# Changing a minibinder for a polymerase beta domain protein, round by round

The target is a polymerase, beta domain protein region protein, from unclassified Candidatus Dependentiae.

Target sequence: MLYWQGVSFLKGFMMTKTPFLEEIKRRLVQSFDPVEIYLFGSYAWGNPTEESDLDLLILVDKLTQKQWEAQSQGYEVLFDLNISKDIVVFPKHEFELRSANTSSLFHKIKAKGVKIYARA

Starting binder, the first baseline: QKEKSIREKFEFFIKFFNPENRKILKAAKDKIKTAEDLKKLKKELKNLSKRDKKFFDRVYELLLEEEKKENQ

Predicted starting complex, target first:
Amino acid sequence: MLYWQGVSFLKGFMMTKTPFLEEIKRRLVQSFDPVEIYLFGSYAWGNPTEESDLDLLILVDKLTQKQWEAQSQGYEVLFDLNISKDIVVFPKHEFELRSANTSSLFHKIKAKGVKIYARA
Amino acid sequence: QKEKSIREKFEFFIKFFNPENRKILKAAKDKIKTAEDLKKLKKELKNLSKRDKKFFDRVYELLLEEEKKENQ
């Protein structure tokens, strides 16, 4: 009865955390104009708890500032939301190149991550 | 743009820890000269929440990468 653990945890997250997720998406879209946003880590493929962080990958067309500065912008934009989060900002093109390495985290995110936003 | 030291970059992220851990990390920041010092600092800190431990690791990985770029 555990074959749905990843799906069950994600579905449970969506039902209990939907207001946070919608607000997070809105703020990140406004701040970064991203190509895509992925949820990864325990909420995508693990056993999340109430104390688990939201692992967010924000894929942009290009970095207009150093990566650490872009990530700090993400934390600042979401600072007042009372939820733990880890934020990675990365160029979409480089993400695609690095995800070709089947042992990389980026490969795992592309294969098992949950795309919560995509630009039309 | 002039590079900031590893300590200065880490200091920016301290504000994102919970208030109790912010105080601990501010007291320790002067020990940080390299990314390796962050790794040592993590081992010295106790009772960090799971959230703060994970966030620390993300910051460590980011700053280690920045250090490698600066040393080329």
């Amino acid at each position: 009865m555990l074959y749905w653990q990843g799906v069950s945890f994600l579905k449970g997250f969506m039902m209990t955390k939907t207001p946070f997720l919608e607000e997070i998406k809105r703020r990140l879209v406004q701040s970064f104009d991203p190509v895509e946003i992925y949820l990864f880590g325990s909420y995508a493929w693990g056993n999340p708890t109430e104390e688990s962080d939201l692992d967010l990958l924000i894929l942009v067309d290009k970095l207009t500032q150093k990566q650490w500065e872009a990530q700090s912008q993400g934390y600042e934009v979401l600072f007042d939301l009372n939820i733990s989060k880890d934020i990675v900002v990365f160029p979409k093109h480089e993400f695609e190149l690095r995800s070709a390495n089947t042992s990389s985290l980026f490969h795992k995110i592309k294969a098992k991550g949950v795309k919560i936003y995509a630009r039309a | 743009q002039k590079e900031k030291s590893i300590r200065e970059k880490f200091e920016f992220f301290i504000k994102f820890f919970n208030p109790e851990n912010r105080k601990i990390l501010k007291a320790a920041k002067d020990k940080i000269k390299t990314a390796e010092d962050l790794k040592k600092l993590k081992k010295e800190l106790k009772n960090l929440s799971k959230r703060d431990k994970k966030f620390f690791d993300r910051v460590y990985e980011l700053l280690l990468e920045e250090e490698k770029k600066e040393n080329q």

Nobody has made or tested any binder described here: the structures are computed, and so is every effect on binding.

1. The first round makes two mutations in the binder, K9T in helix 1 and L62T in helix 4. The pair is disfavored by the calculation, so the baseline stays as it is. K9T gives up a positive charge, and L62T trades a greasy side chain for a smaller one with a polar hydroxyl. Neither the baseline nor the variant settles into a binding position the model trusts, so there are no reliable contacts to compare. Lost greasy surface at 62 may contribute, but that is only an inference from side-chain character.

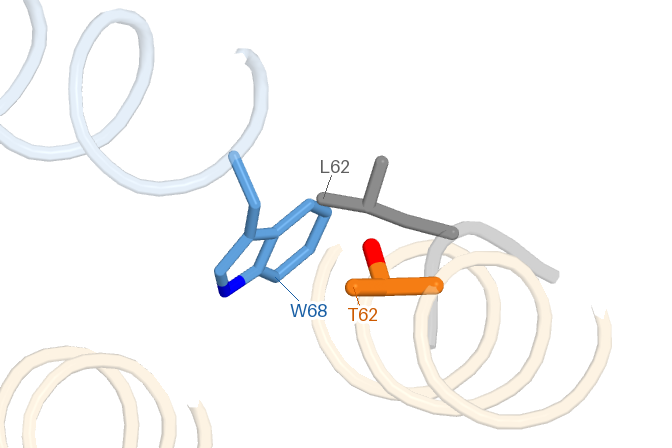
Close-up of L62T, with the old side chain in gray, the new one in orange and the target's Trp68 in blue; the old binder is laid onto the new pose. These views use one predicted model apiece and draw its polar contacts as dashes; only those that persist from model to model count as bonds in the text.

2. Next come three mutations: F12M and F13V in helix 1, and E66N in helix 4. Together they underperform the baseline in silico, and none is carried forward. Two aromatic rings become aliphatic or thioether side chains, and a negative charge becomes a neutral amide. All three positions still lack a dependable view of the target, before and after. The contacts therefore can't tell us which change matters, or whether all of them do.

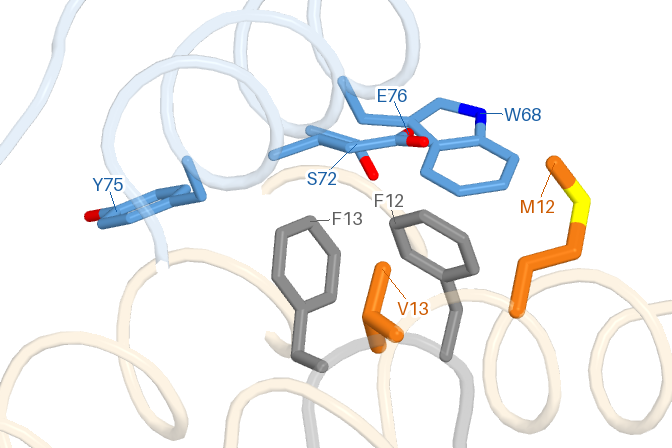
Close-up of F12M and F13V, with the target's Trp68, Ser72, Tyr75 and Glu76.

3. This round keeps the chemistry closer to the original: F13W and F16Y in helix 1, with R51K in helix 4. An aromatic stays aromatic twice, and a positive charge stays positive. Even so, the calculation disfavors the set, and the baseline is unchanged. Tryptophan is bulkier than phenylalanine, and tyrosine adds a polar hydroxyl, so either could fit less well. With no trusted placement on the target, that remains a guess.

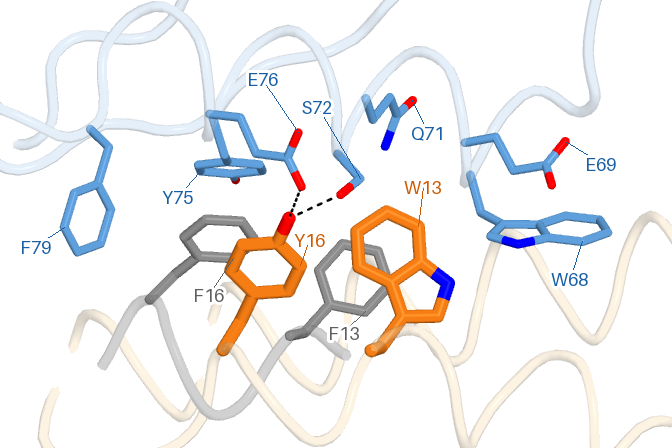
Close-up of F13W and F16Y, with target residues including Trp68, Ser72, Tyr75, Glu76 and Phe79.

4. Now the mutations are Q1L, in the loop at the start of the chain, and E66Q in helix 4. This pair also underperforms in silico, and the baseline holds. Q1L makes a polar end greasy, while E66Q keeps nearly the same size and removes the negative charge. If position 66 matters here, charge is the obvious thing it has lost. The modelled contacts are too uncertain to confirm that, and Q1L shares the result.

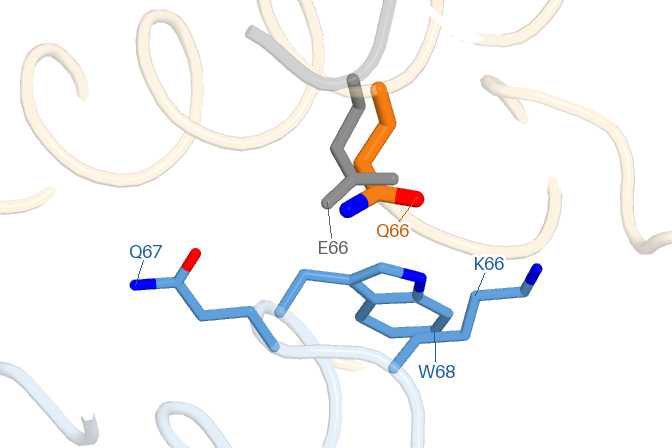
Close-up of E66Q, with the target's Lys66, Gln67 and Trp68.

5. Both mutations here are in helix 4: F55R puts a positive charge where there was an aromatic ring, and R58S takes a positive charge away. The combination is disfavored by the calculation, and we keep the baseline. The two changes nearly swap the character of neighboring turns of the helix. A lost ring and a lost charge are both plausible costs, but neither version has a reliable set of contacts to separate them.

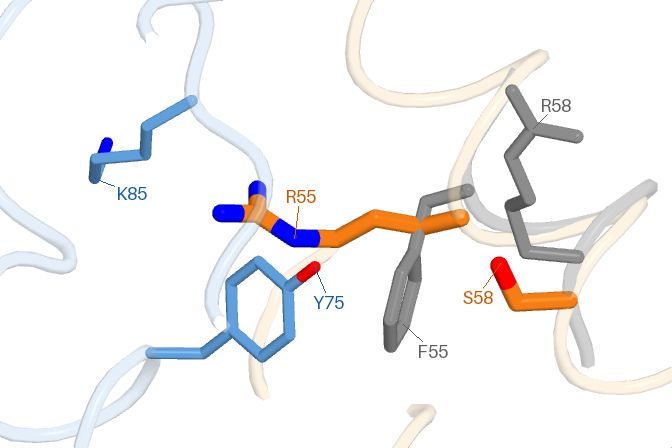
Close-up of F55R and R58S, with the target's Tyr75 and Lys85; the old binder is laid onto the new pose.

6. Three mutations again: F13D in helix 1, then L62M and E66N in helix 4. Measured against the same baseline, the trio underperforms in silico and is dropped. F13D is the most drastic on paper, since it replaces a large greasy ring with a small charged group. L62M stays greasy, and E66N loses its charge. The model still offers no firm contacts at any of these positions, so the blame can't be divided.

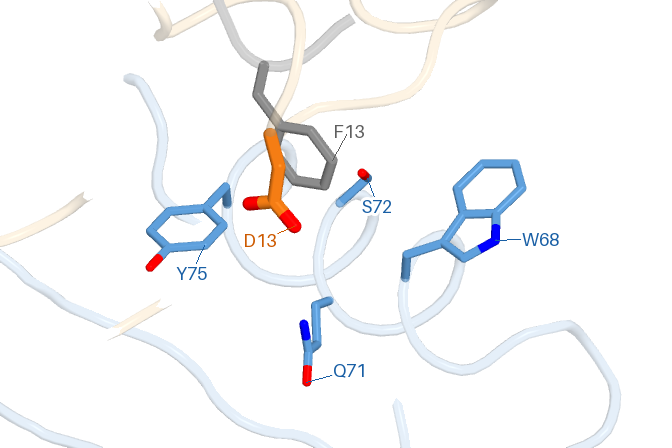
Close-up of F13D, with the target's Trp68, Gln71, Ser72 and Tyr75.

7. This round is about charge: K9R in helix 1, with K54D and E65R in helix 4. K9R preserves the positive charge, while the other two reverse theirs. The calculation disfavors the set, and the baseline stays put. Two reversals at once could upset pairings with the target or within the binder itself. No trustworthy contact shows which, so the contacts leave this result unexplained.

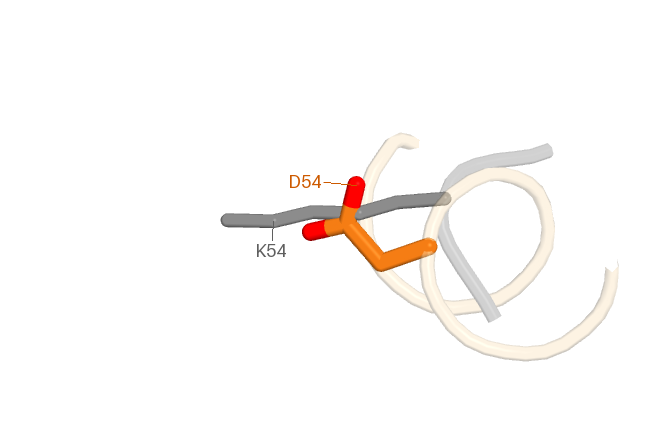
Close-up of K54D, with no target residue near enough to be drawn; the old binder is laid onto the new pose.

8. The mutations are F16M in helix 1 and K54R in helix 4. This pair outperforms the baseline in silico and becomes the new baseline. For the first time the model commits to a binding position. Binder Met16 lies against the target's Tyr75, Glu76 and Phe79. Binder Arg54 forms a salt bridge with the target's Glu51 and a hydrogen bond to that residue's backbone. Arginine can make more hydrogen bonds than lysine, which may help at 54, though the two mutations are not tested apart.

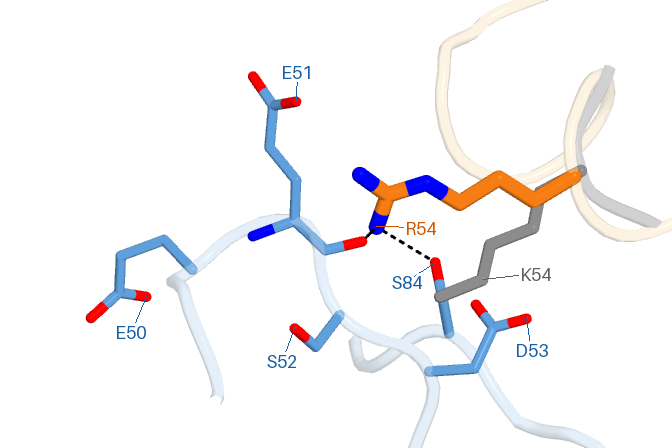
Close-up of K54R, with the target's Glu50, Glu51, Ser52, Asp53 and Ser84; the old binder is laid onto the new pose.

9. On that baseline we try F12I in helix 1, with L62V and E66D in helix 4. The calculation favors this set by a large margin, and all three mutations are carried forward. Yet the listed contacts hardly improve. Positions 12, 62 and 66 all touch the target's Trp68 before and after, and position 62 even gives up Gln71. Each change is to a smaller side chain of similar character, so a better fit around Trp68 is possible. The contacts alone don't account for so large a gain.

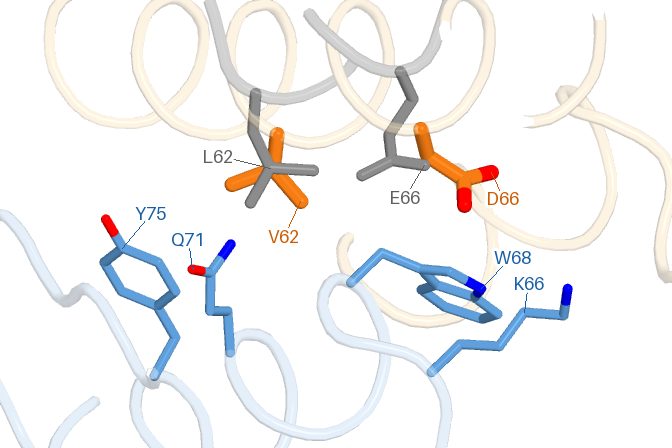
Close-up of L62V and E66D, with the target's Lys66, Trp68, Gln71 and Tyr75.

10. This round combines E3D, in the loop before helix 1, with F55V and R58E in helix 4. The result is far worse than the baseline in silico, and the mutations are discarded. In the baseline, Glu3 pairs with the target's Lys66, Phe55 rests on Tyr75, and Arg58 forms salt bridges with Asp53 and Asp86. The variant loses its reliable binding position altogether. R58E is a natural suspect, because it sets a negative charge facing two aspartates, but its partners may share the cost.

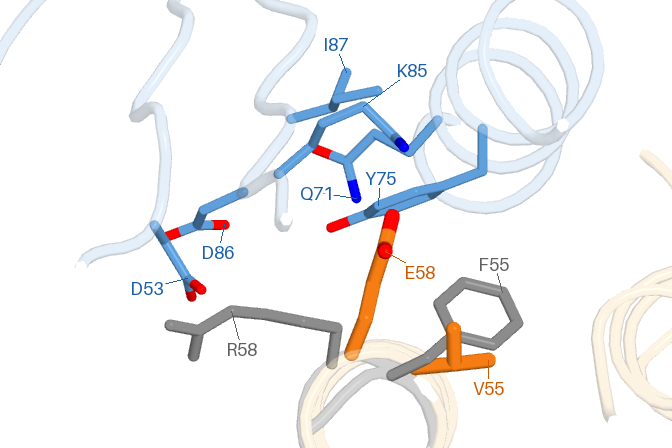
Close-up of F55V and R58E, with target residues including Asp53, Tyr75, Lys85 and Asp86; the variant is laid onto the earlier design's pose.

11. Two of those positions return with different replacements, E3L and R58K. Again the calculation strongly disfavors the variant, and the baseline survives. E3L removes the negative partner of the target's Lys66. R58K is gentler, since it keeps the positive charge that faces Asp53 and Asp86. The model nevertheless loses its confident placement. The missing charge at 3 may be the larger harm, but the pair can't show whether lysine would serve at 58.

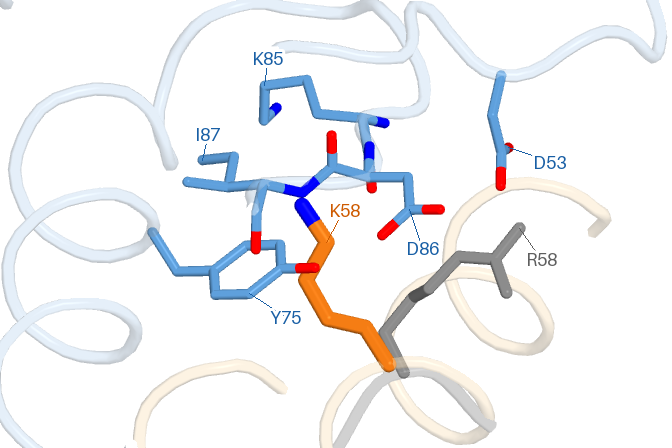
Close-up of R58K, with target residues including Asp53, Tyr75, Lys85 and Asp86; the variant is laid onto the earlier design's pose.

12. Here I12V in helix 1 accompanies R54E in helix 4. The pair underperforms heavily in silico, so the baseline remains. Ile12 touches the target's Trp68, and valine is only slightly smaller. Arg54 does much more: it forms salt bridges with Glu51 and Asp53, and hydrogen bonds to Ser84 and the backbone of Glu51. Glutamate would bring negative charge to an acidic patch, which probably explains much of the loss. No dependable contacts remain in the variant.

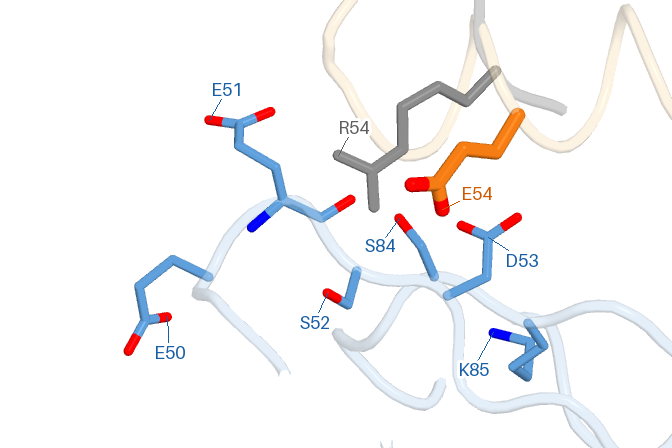
Close-up of R54E, with target residues including Glu51, Asp53, Ser84 and Lys85; the variant is laid onto the earlier design's pose.

13. Both mutations now introduce glutamate in helix 4: R51E and F55E. The calculation rates the variant far below the baseline, which is kept. Arg51 had a hydrogen bond to the backbone of the target's Phe79, and Phe55 rested on Tyr75. Afterward, neither position has a reliable contact. Swapping an aromatic ring for a charged group beside Tyr75 is a likely cost, but R51E changes the charge as well, and the two are not separated.

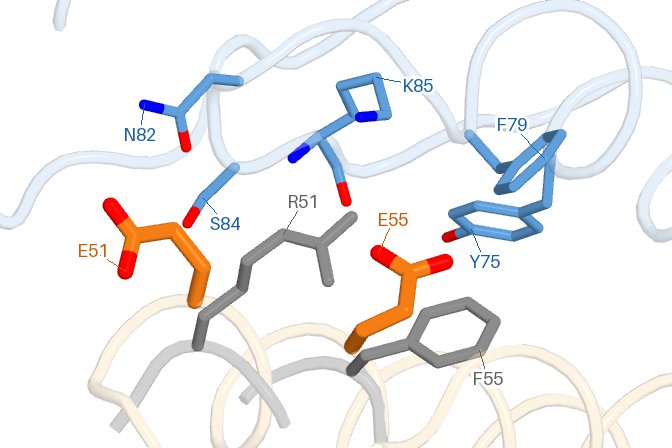
Close-up of R51E and F55E, with target residues including Tyr75, Phe79, Ser84 and Lys85; the variant is laid onto the earlier design's pose.

14. The mutations are M16F in helix 1, which restores the starting residue, and K29A in helix 2. Together they outperform the baseline in silico and replace it. Phe16 touches the same target residues as Met16 did: Tyr75, Glu76 and Phe79. An aromatic ring may suit those two aromatic neighbors better. Position 29 has no lasting contact with the target either way. Elsewhere, Arg58 gains Val88 and Val62 gains Gln67 and Gln71, while Arg51 and Arg54 lose some hydrogen bonds.

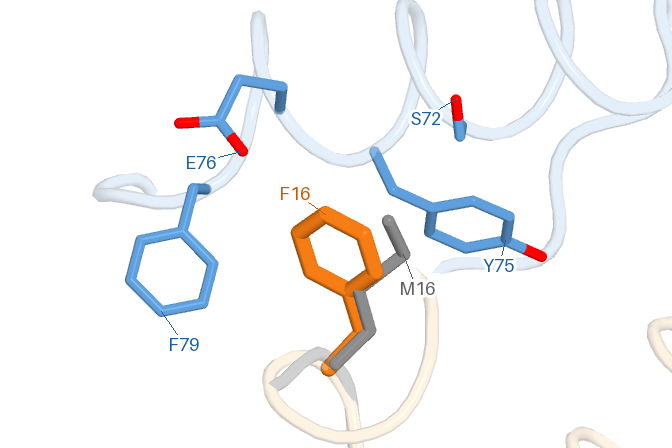
Close-up of M16F, with the target's Ser72, Tyr75, Glu76 and Phe79; the old binder is laid onto the new pose.

15. Three helix 4 mutations follow: R54L, D66S and E70D. The set is strongly disfavored by the calculation, and the baseline is untouched. Arg54 loses its salt bridge with the target's Asp53, and Leu54 makes only fleeting contact there. Asp66 and Glu70 both lose salt bridges with Lys66, although Ser66 still touches Trp68. Arg58 picks up a salt bridge with Asp53, which evidently doesn't make up the difference. Losing three charge pairings together is the likeliest reason.

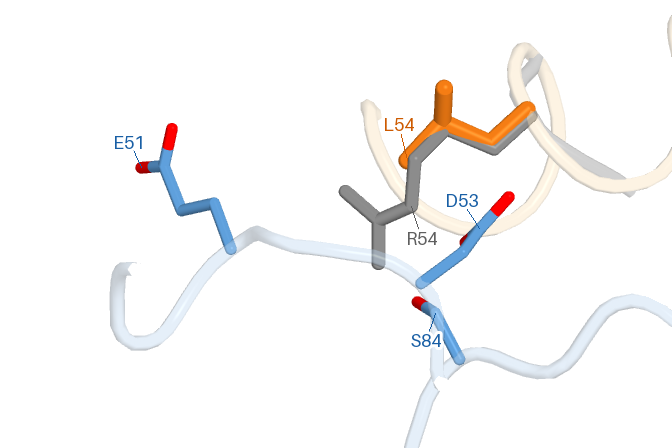
Close-up of R54L, with the target's Glu51, Asp53 and Ser84; the old binder is laid onto the new pose.

16. This time we have K9Q in helix 1, A27E in helix 2 and R51Q in helix 4. The variant underperforms in silico, and the baseline stands. Lys9 lies on the target's Trp68 but also sits near Lys66, positive beside positive. Gln9 relieves that and adds a hydrogen bond to Trp68. Gln51 gains a hydrogen bond to the backbone of Glu51, while position 27 never meets the target. Against these gains, Asp66 loses its salt bridge with Lys66, which may be what counts.

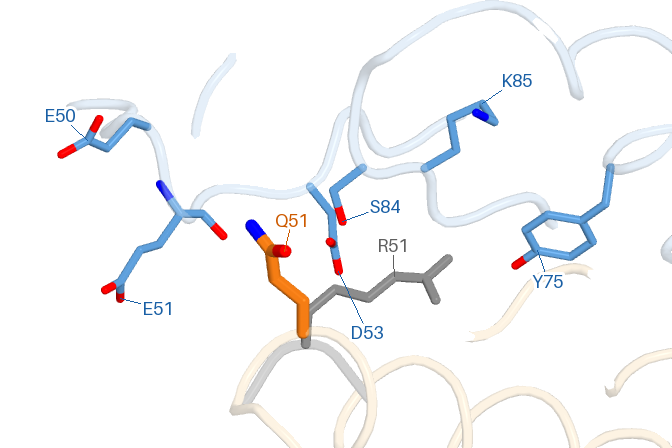
Close-up of R51Q, with target residues including Glu51, Asp53, Tyr75, Ser84 and Lys85.

17. K9Q returns, now with E61W in helix 4. The calculation disfavors this pair too, and the baseline is retained. Trp61 reaches new surface, touching the target's Gln67, Val88 and Phe90, where Glu61 had no lasting contact. Gln9 keeps its hold on Trp68. Meanwhile Leu63 and Asp66 both come away from Trp68, and Asp66 loses its salt bridge with Lys66. The new contacts may simply cost more than they bring.

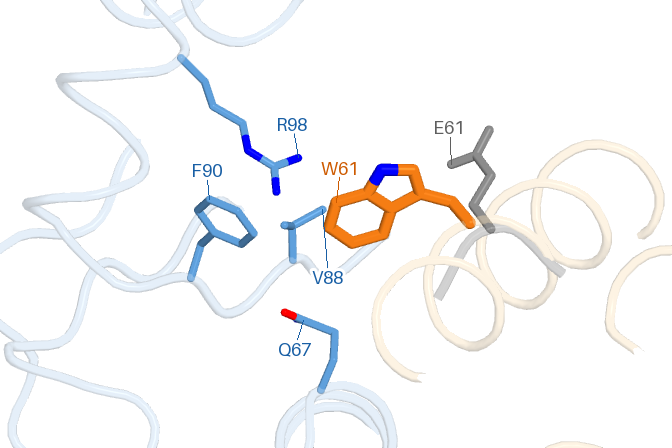
Close-up of E61W, with the target's Gln67, Val88, Phe90 and Arg98.

18. E61W appears again, paired with N18P in the loop after helix 1. The variant underperforms in silico, and the baseline is kept. Neither position touches the target steadily before or after, so here Trp61 doesn't even find the surface it reached in the previous round. Arg51 gains a hydrogen bond to the target's Ser84, with no visible benefit. Proline restricts the backbone, which could disturb the loop, but the contacts don't explain the result.

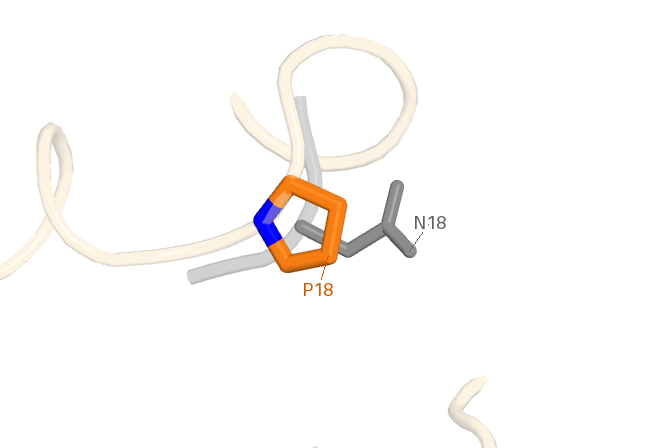
Close-up of N18P, with no target residue near enough to be drawn.

That was the last round, so the overall best is the baseline set in round 14. It differs from the start by F12I, K29A, K54R, L62V and E66D, with Phe16 back in place, and is predicted to be far better than the start.

Final binder: QKEKSIREKFEIFIKFFNPENRKILKAAADKIKTAEDLKKLKKELKNLSKRDKRFFDRVYEVLLEDEKKENQ

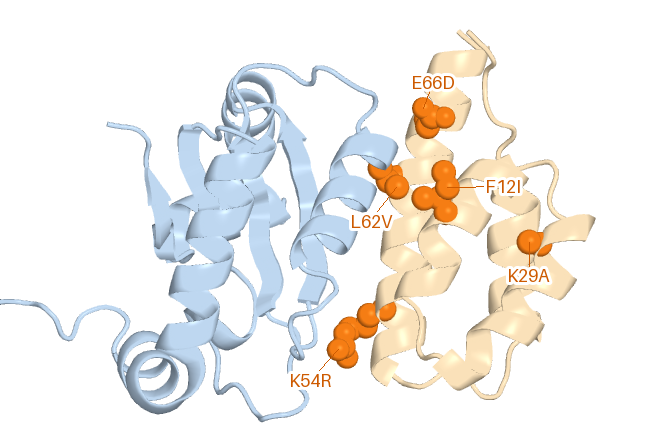
The whole final complex, with the target in pale blue, the binder in pale orange, and the side chains that differ from the start as orange spheres.

So what does this target want from a binder? No round tests a mutation alone, so these lessons are what the predictions favor, not settled rules.

The center of the site is the target's Trp68, with Tyr75 and Phe79 nearby. The predictions favor greasy side chains facing them: Ile12, Phe13, Val62 and Leu63 around Trp68, Phe55 on Tyr75, and Phe16 beside Tyr75 and Phe79. Charged replacements at 13 and 55 appear only in losing sets. Size seems to matter too, since Trp13 and Val13 also sit in losing sets, but Met16 is tolerated.

Around that center, charge should be opposite to the target's. Lys66 is met by Glu3, Asp66 and Glu70, and neutral replacements at 66 never come out ahead. Asp53 and Asp86 are met by Arg54 and Arg58, and acidic residues at either position belong to losing sets. Lys15 also pairs with Glu76, though it is never varied.

Lys9 is a caution: it sits near Lys66, yet no set that replaces it is favored. Trp61 is another, because extra contact doesn't help if it loosens the grip on Lys66 and Trp68.